What a Vibrio surface asks of an antibody: a design run, change by change

The target is a DUF4276 family protein from Vibrio, and the sequence used here may be only one domain of it. The binder is an antibody Fv, a heavy chain (H:) paired with a light chain (L:), which reaches its target mainly through the loops called CDRs. All the structures and all the verdicts below were computed, and nothing was measured at the bench.

Target sequence: MIYILVEGSDDKRFVESVLKPILSKHYSNIKVWEYAKKKDLMIENFLKSITSMGADCLFLADADNNCAEKVKASYLSKFKYLKSDRLYVVLREIEAWYLSGIDENNTHIKLTKKIPDDTSNITKEMFASYFMRLTCTEAKIESLTDFNFALAAKRNSSFNNLISQY

Starting design: VH: EVQLVQSGAEVKKPGESLKISCKASGYISIGYWFGWVRQMPGKGLEWMGIIEPSFSYIRYSPSFQGQVTISADKSISTAYLQWSSLKASDTAMYYCARGLLSTFKRIYWGQGTLVTVSS VL: DIQMTQSPSSLSASVGDRVTITCQASQDISYFLNWYQQKPGKAPKLLIYDATSLQTGVPSRFSGSGSGTDFTLTISSLQPEDIATYYCQQSLKYPSYTFGQGTKVEIK

A model of the two together, with the target as the first chain:
């Protein structure tokens, strides 16, 4: 019923762990598809077939070093079958969304420093610095434990923009 | 509350295969691993390895790498410990546990599965 | 792997006695040390985590101290129900989580 196109495996894990429970209230079938290693023609053909099936779509793209508006315009010019109301930009990388849901007042995680009130500038490299002794992958696993949606939405406007639709 | 229920005691012969299970009931959020601990008769406790099913994150203690297989089925909240060919030295109590990478404060234990391997 | 060495391997004490069990790590593990109680035929029970933190529901007569390589579990006044084997465990180096060899505590 809905296809969620994500850049890579960390985005897929976040979507399946955090977003899927919310989306399952609206869709009976949810499929997550990674596009980072796909050619543009393959991505376009997949978007076309989603449209032909009459299925819904969410397309997630990282902002990285660009503003959200620029990234959105770039993807829409590249993919004919991608609609602007189906494209959501992550500020700045998916790791910022992982970090945003950690509630310092109710967490088992030993953090090295306070999580910012605004996570929109947190990079992959900065994410790792918040955790003691955990590898980057382990920190992502642990950050999803007891993920706090309301806190994440407050901390990250791009996350809020997506979840407010549901 | 979280409960871990392990499969029943096993009596096996050397060379046979075996797969024992540990099923979690109750609410546990994402990020909890299943772990396996061996206790040989009259001996101490040995961690064997862990699996976090949502990320397919598997790690073995060095002395158990290649000796057993740890797996899980997240759809039924169940972890498995598996031997392709049992030895008499595999006779032990096997405990499962469920916990977090960053702390042991929230650890839960199964009741144990006694495995006896004798000719 | 980090080796964990407990002392003594066994002890016998009277009800009301102060009991001390030591654990030495082969390398610096900071505060990443847990203490467990195990009764015959039962799963281990966590008493102390992170060297000094008392687990919920564990009697206050149990305490942990130390950091780095040298750690101590203390039972301030031994009770009959404290007959068990006690294990230390390092939680620094995942996934080995090496246990000490255990200390058997008995009542005289």

Residues with an H: or L: prefix belong to the binder, the others to the target, and each chain is numbered straight through from its first residue. In the starting model, the heavy chain lay over a helical patch of the target. H:Phe55, in CDR-H2, packed against Arg13, Ile141 and Leu144, while H:Tyr57 nearby packed on Thr137, Glu138 and Ile141 and hydrogen-bonded to Glu138. In CDR-H3, H:Leu101 and H:Ser102 sat by Arg133 and Glu142, H:Leu100 rested on His108, and H:Arg106 formed a salt bridge with Asp146. The light chain covered a neighboring loop, with L:Tyr31 on Lys110, L:Phe32 on Arg133, and L:Asp50 paired with Lys110. Each variant below was built on the template, meaning the best design so far.

The first variant was H:F55R + L:Y31R. It replaced the CDR-H2 aromatic that packed on Arg13, Ile141 and Leu144, and the CDR-L1 tyrosine that packed on Lys110. The pair was predicted to weaken binding, by a large margin, so the template stayed as it was. The model settled on no trustworthy pose, so there are no new contacts to read. A likely factor is charge, since both changes put an arginine where the template had met a basic target residue, Arg13 or Lys110.

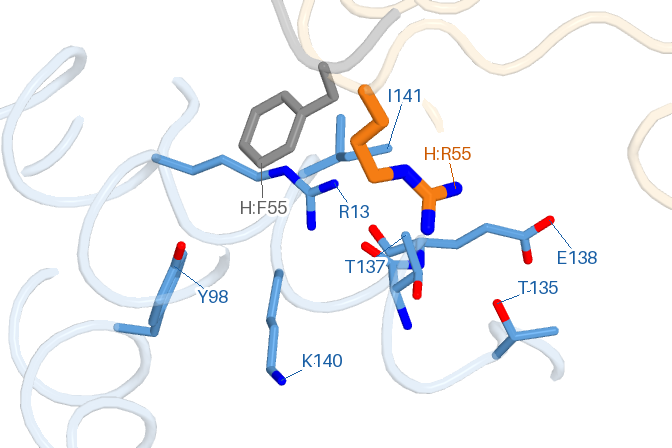
Close-up of H:F55R laid onto the earlier design's pose, with the old side chain in gray, the new one in orange and target residues, including Arg13 and Ile141, in blue. Each close-up shows one of several predicted models, with close polar atoms joined by dashes; a bond that most other predictions lack is treated as absent in the text.

Next came H:E52Q + H:F55H + H:L101M + L:Y31H. H:Glu52 packed on Ile141, and H:Leu101 packed on Glu138, Ile141 and Glu142 while its backbone bonded to Arg133 and Glu142. The variant's predicted binding to the target underperformed the template, which was kept. Gln52 and Met101 held the old contacts, and L:His31 still packed on Lys110 and added a hydrogen bond. H:His55 gained a hydrogen bond to Arg13 but lost its packing on Leu144. Less greasy contact at position 55 may have cost something, though the changes cannot be separated.

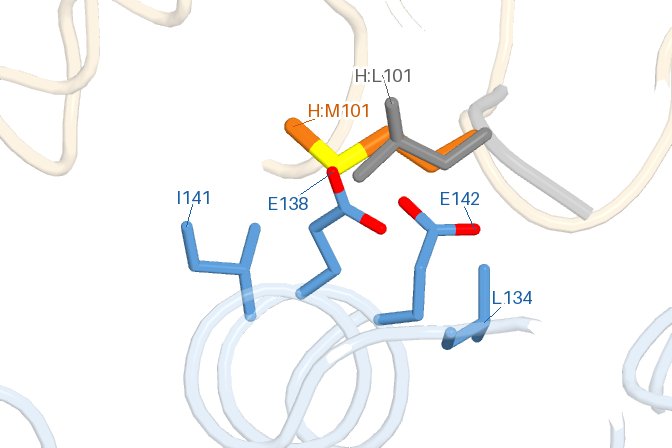
Close-up of H:L101M near the target's Leu134, Glu138, Ile141 and Glu142.

H:I28S + H:S29I altered neighbors in CDR-H1. H:Ile28 had no steady contact with the target, while H:Ser29 hydrogen-bonded to Asp146. For engagement of the target, the predicted outcome was no change, and the template was retained. Ile29 could not keep the bond to Asp146 and found no steady contact of its own. The model seems to place little weight on that hydrogen bond.

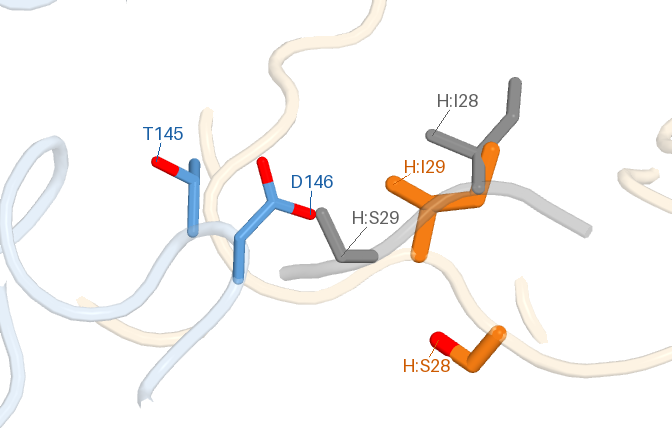
Close-up of H:S29I and H:I28S near the target's Thr145 and Asp146.

H:L100I + L:Y31R paired a subtle reshaping in CDR-H3, where H:Leu100 packed on His108, with arginine once more in place of the tyrosine on Lys110. Under these changes, predicted affinity for the target went down, and the template stood. Ile100 moved its packing from His108 to Thr145, and L:Arg31 sat close to Lys110. Two positive charges side by side should repel, which is a plausible part of the loss.

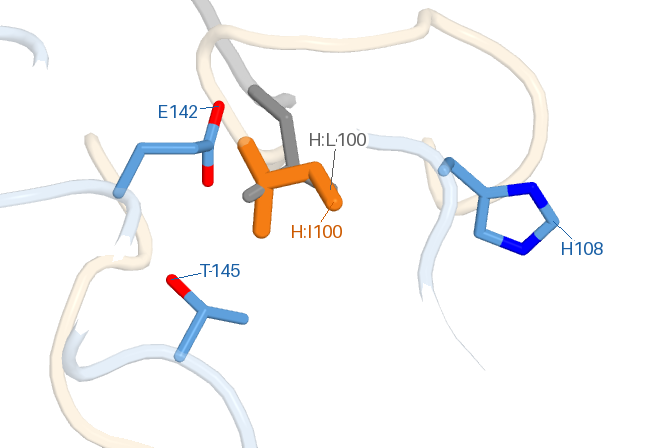
Close-up of H:L100I near the target's His108, Glu142 and Thr145.

H:I30L + H:F55Y + H:L101E + H:R106K touched much of the heavy chain's surface at once. H:Ile30 packed on Ser17 and made a backbone hydrogen bond to Thr145, and H:Phe55, H:Leu101 and H:Arg106 held the places described above. The predicted binding verdict was much worse, and none of the changes was carried forward. No reliable pose emerged. Glu101 would bring a negative charge toward Glu138 and Glu142, a reasonable suspect, but nothing here isolates it.

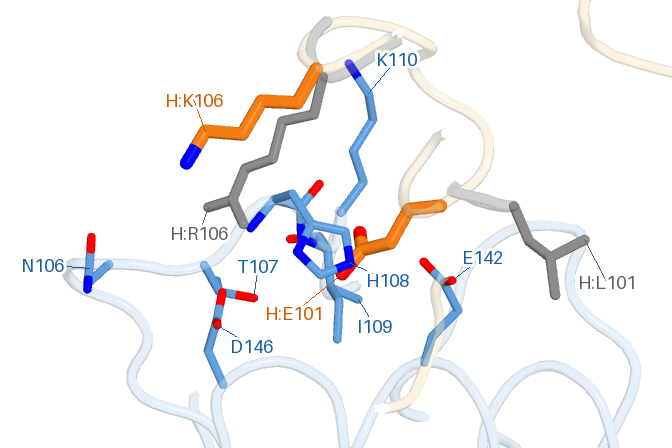
Close-up of H:L101E and H:R106K laid onto the earlier design's pose, near the target's His108, Lys110, Glu142 and Asp146.

H:L100P + H:S102A + H:R106Y + L:L92N changed CDR-H3 heavily and CDR-L3 lightly. H:Ser102 bonded to Glu142 through its side chain and to Arg133 and Glu142 through its backbone, H:Arg106 held Asp146, and L:Leu92 only grazed Arg133. For this variant, predicted affinity decreased relative to the template, which remained in place. The binder shifted on the target. Ala102 kept only the backbone bond to Arg133, Tyr106 had no steady contact, Pro100 merely brushed His108, and Asn92 was no closer than leucine had been. H:Trp33 picked up contacts with Ile141 and Glu142, but lost polar and charged contacts in CDR-H3 may have outweighed them.

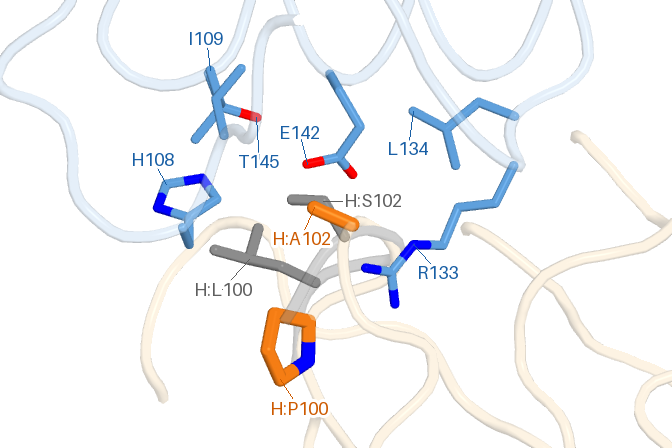
Close-up of H:S102A and H:L100P near the target's His108, Arg133, Glu142 and Thr145.

H:Y57H + L:F32I took an aromatic from each chain: the CDR-H2 tyrosine on Thr137, Glu138 and Ile141, and the CDR-L1 phenylalanine on Arg133. The pair was predicted to weaken binding, and the template did not change. L:Ile32 still packed on Arg133, whereas H:His57 had no steady contact at all. H:Phe55 also lost Leu144. The missing tyrosine contacts are the clearest candidate for the cause, although both changes came together.

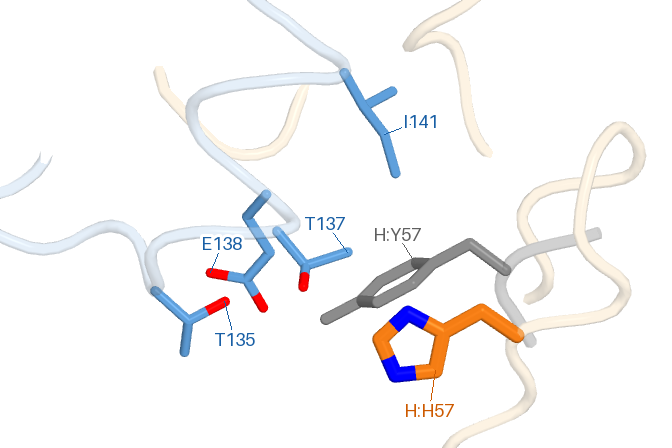
Close-up of H:Y57H near the target's Thr135, Thr137, Glu138 and Ile141.

H:I30K + H:W33Y returned to CDR-H1. H:Ile30 packed on Ser17 with a backbone bond to Thr145, and H:Trp33 had no steady contact. The variant's predicted binding to the target outperformed the template, so both changes were carried forward. Lys30 still packed on Ser17, Tyr33 came lightly near Glu138, Ile141 and Glu142, and the unchanged H:Arg59 formed a salt bridge with Glu138. That new pairing of opposite charges may have helped, even as H:Leu101 gave up some packing.

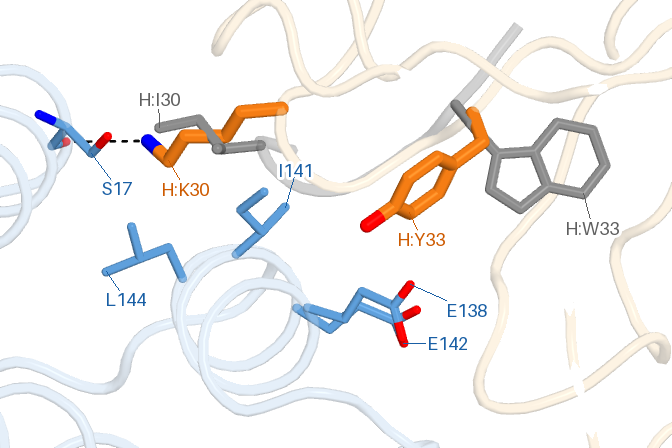
Close-up of H:I30K and H:W33Y near the target's Ser17, Glu138, Ile141, Glu142 and Leu144.

On this updated template, H:K30T + H:L100N replaced the new lysine on Ser17 and the leucine on His108. The predicted outcome for engagement of the target was a large loss, and both changes were dropped. Thr30 made a sound set of contacts, bonding to Ser17 and packing on Ser17 and Leu144. Asn100, however, left His108 and only skimmed Glu142, and the H:Arg59 salt bridge disappeared. Swapping a greasy side chain for a polar one at position 100 is a possible reason, but the contacts do not fully explain so large a drop.

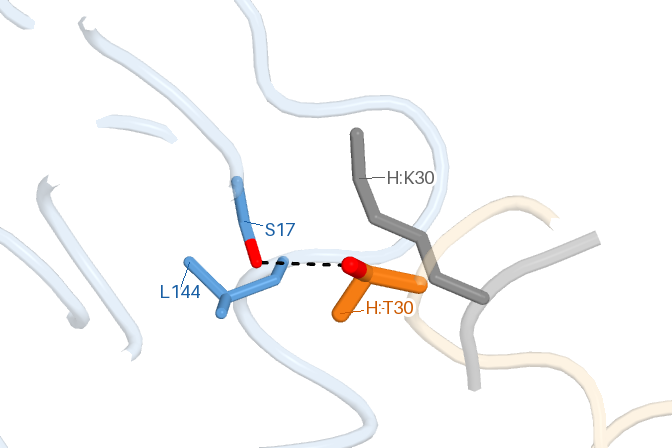
Close-up of H:K30T near the target's Ser17 and Leu144.

H:S54Y + H:L100W + H:T103S + L:Y94S spread across CDR-H2, CDR-H3 and CDR-L3. H:Leu100 and H:Thr103 both packed on His108, while H:Ser54 and L:Tyr94 had no steady contact. Under these changes, predicted affinity for the target went up, and all of them joined the template. Trp100 packed on both His108 and Thr145, L:Ser94 hydrogen-bonded to Glu138, and Lys30 now bonded to Ser17. Ser103 touched the target only faintly, and Tyr54 not steadily. The larger aromatic surface of tryptophan probably contributed, without being proven the sole cause.

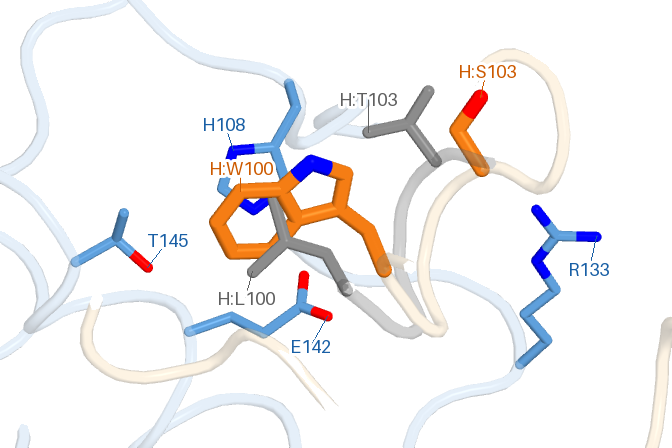
Close-up of H:L100W and H:T103S near the target's His108, Arg133, Glu142 and Thr145.

H:G99H + L:S53N changed a CDR-H3 residue and a CDR-L2 residue, neither in steady contact with the target. The predicted binding verdict was steady, and the template was kept. His99 and Asn53 stayed out of contact too. Hydrogen bonds from L:Tyr31 to Lys110 and from L:Ser91 to Arg133 dropped out, while H:Leu101 regained a backbone bond to Arg133. These shifts may have roughly offset one another.

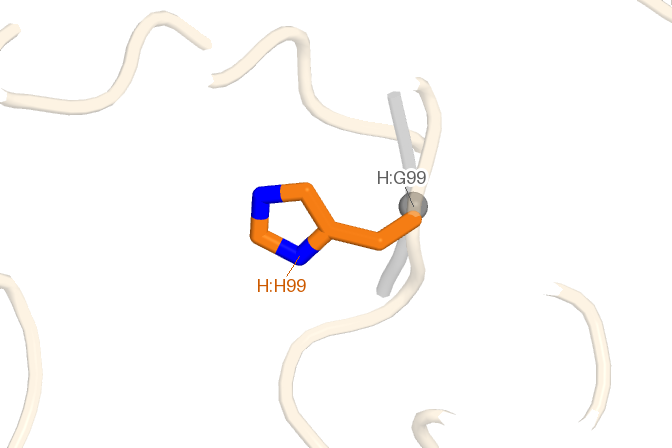
Close-up of H:G99H, with no target residue close enough to be drawn.

H:Y32L + H:K105D likewise altered residues without steady contacts, in CDR-H1 and CDR-H3. For this variant, predicted affinity matched the template, which again stayed put. Leu32 and Asp105 made no steady contact either, so even a reversed charge at 105 met little response, plausibly because it lies away from the target.

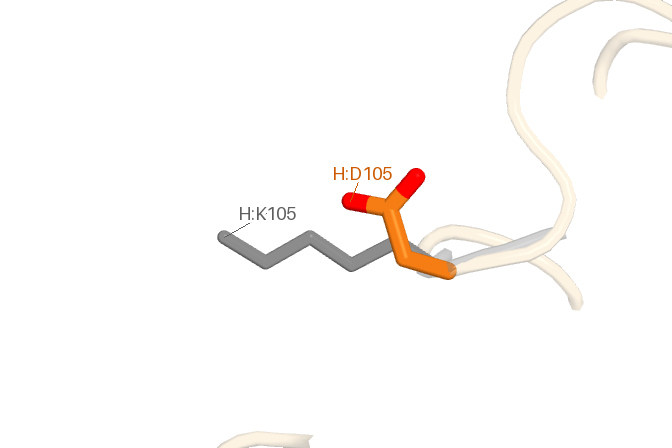
Close-up of H:K105D, with no target residue close enough to be drawn.

H:S29I + L:F32K revisited two positions. H:Ser29 now only grazed Thr145 and Asp146, while L:Phe32 packed on Met132 and Arg133. The pair was predicted to weaken binding severely, and neither change was kept. Ile29 still brushed Thr145, but L:Lys32 lost steady contact with the target, as did L:Ser91 with Arg133. Lysine is a poor match for a spot beside Arg133, since like charges repel. H:S29I had made no difference in an earlier background, which points toward position 32 without settling it.

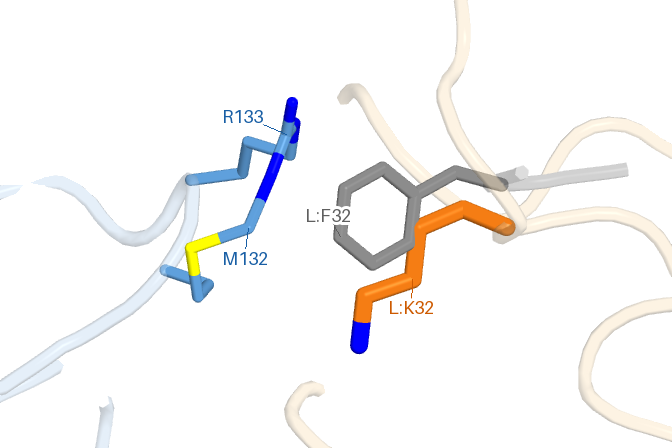
Close-up of L:F32K near the target's Met132 and Arg133.

H:Y27N + H:F55L + H:Y57S + L:S94A trimmed several side chains. H:Tyr27 lay faintly near Asp146, H:Phe55 packed on Arg13, Ser17, Ile141 and Leu144, H:Tyr57 packed on Thr137, Glu138 and Ile141 with hydrogen bonds to Thr135 and Glu138, and L:Ser94 bonded to Glu138. The variant's predicted binding to the target fell far short of the template, which was left unchanged. With no dependable pose, the new contacts are unknown. Losing aromatic surface at both 55 and 57 is a likely contributor.

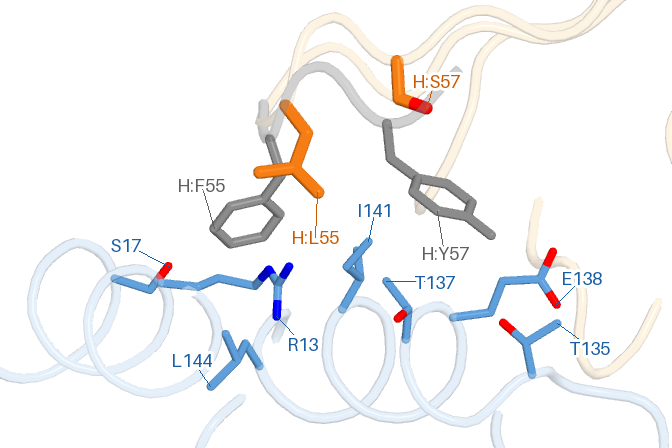
Close-up of H:F55L and H:Y57S near the target's Arg13, Thr137, Glu138, Ile141 and Leu144.

The best design overall was therefore the template that carried H:I30K, H:W33Y, H:S54Y, H:L100W, H:T103S and L:Y94S. It was predicted to bind far better than the starting design.

Final design: VH: EVQLVQSGAEVKKPGESLKISCKASGYISKGYYFGWVRQMPGKGLEWMGIIEPYFSYIRYSPSFQGQVTISADKSISTAYLQWSSLKASDTAMYYCARGWLSSFKRIYWGQGTLVTVSS VL: DIQMTQSPSSLSASVGDRVTITCQASQDISYFLNWYQQKPGKAPKLLIYDATSLQTGVPSRFSGSGSGTDFTLTISSLQPEDIATYYCQQSLKSPSYTFGQGTKVEIK

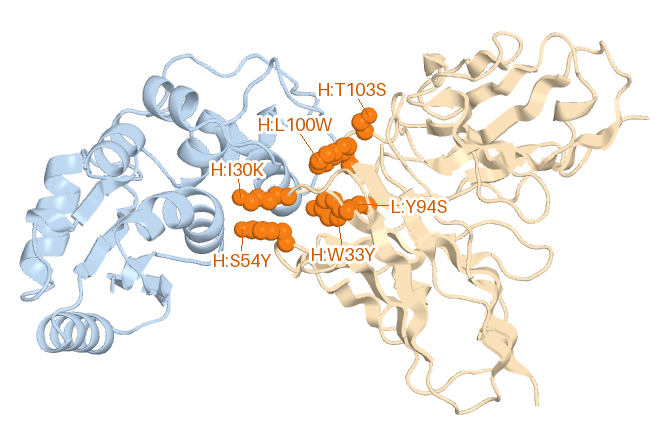
The whole final complex, with the target in pale blue, the binder in pale orange and the side chains that differ from the start as orange spheres.

What does this target want from a binder? The predictions favor an aromatic anchor in CDR-H2. Phenylalanine at H:55 fills the area around Arg13, Ser17, Ile141 and Leu144, and every variant that replaced it, whether with arginine, histidine, tyrosine or leucine, fared worse, though always alongside other changes. Tyrosine at H:57 combines packing with hydrogen bonds to Thr135 and Glu138; histidine and serine there both came with losses.

In CDR-H3, position 100 appears to suit a broad aromatic that spans His108 and Thr145. Tryptophan arrived with a gain, while isoleucine, proline and asparagine arrived with losses. Beside it, H:Leu101 and H:Ser102 hold Glu138, Arg133 and Glu142, so added negative charge at 101 looks risky, and a small polar residue at 102 looks worth keeping.

The acidic Glu138 seems to welcome a positive partner such as H:Arg59, along with a hydrogen bond from L:Ser94. Lysine at H:30 suits Ser17, although its own share of the gain was never isolated. On the light chain, the predictions favor tyrosine at L:31 beside Lys110 and phenylalanine at L:32 over Met132 and Arg133, and they advise against placing positive charge at either. Positions such as H:28, H:99, H:105 and L:53 look tolerant, with little to gain from the changes tried. The pattern to carry away is aromatic surface over the helical patch, positive charge toward Glu138, and no added positive charge near Lys110 and Arg133.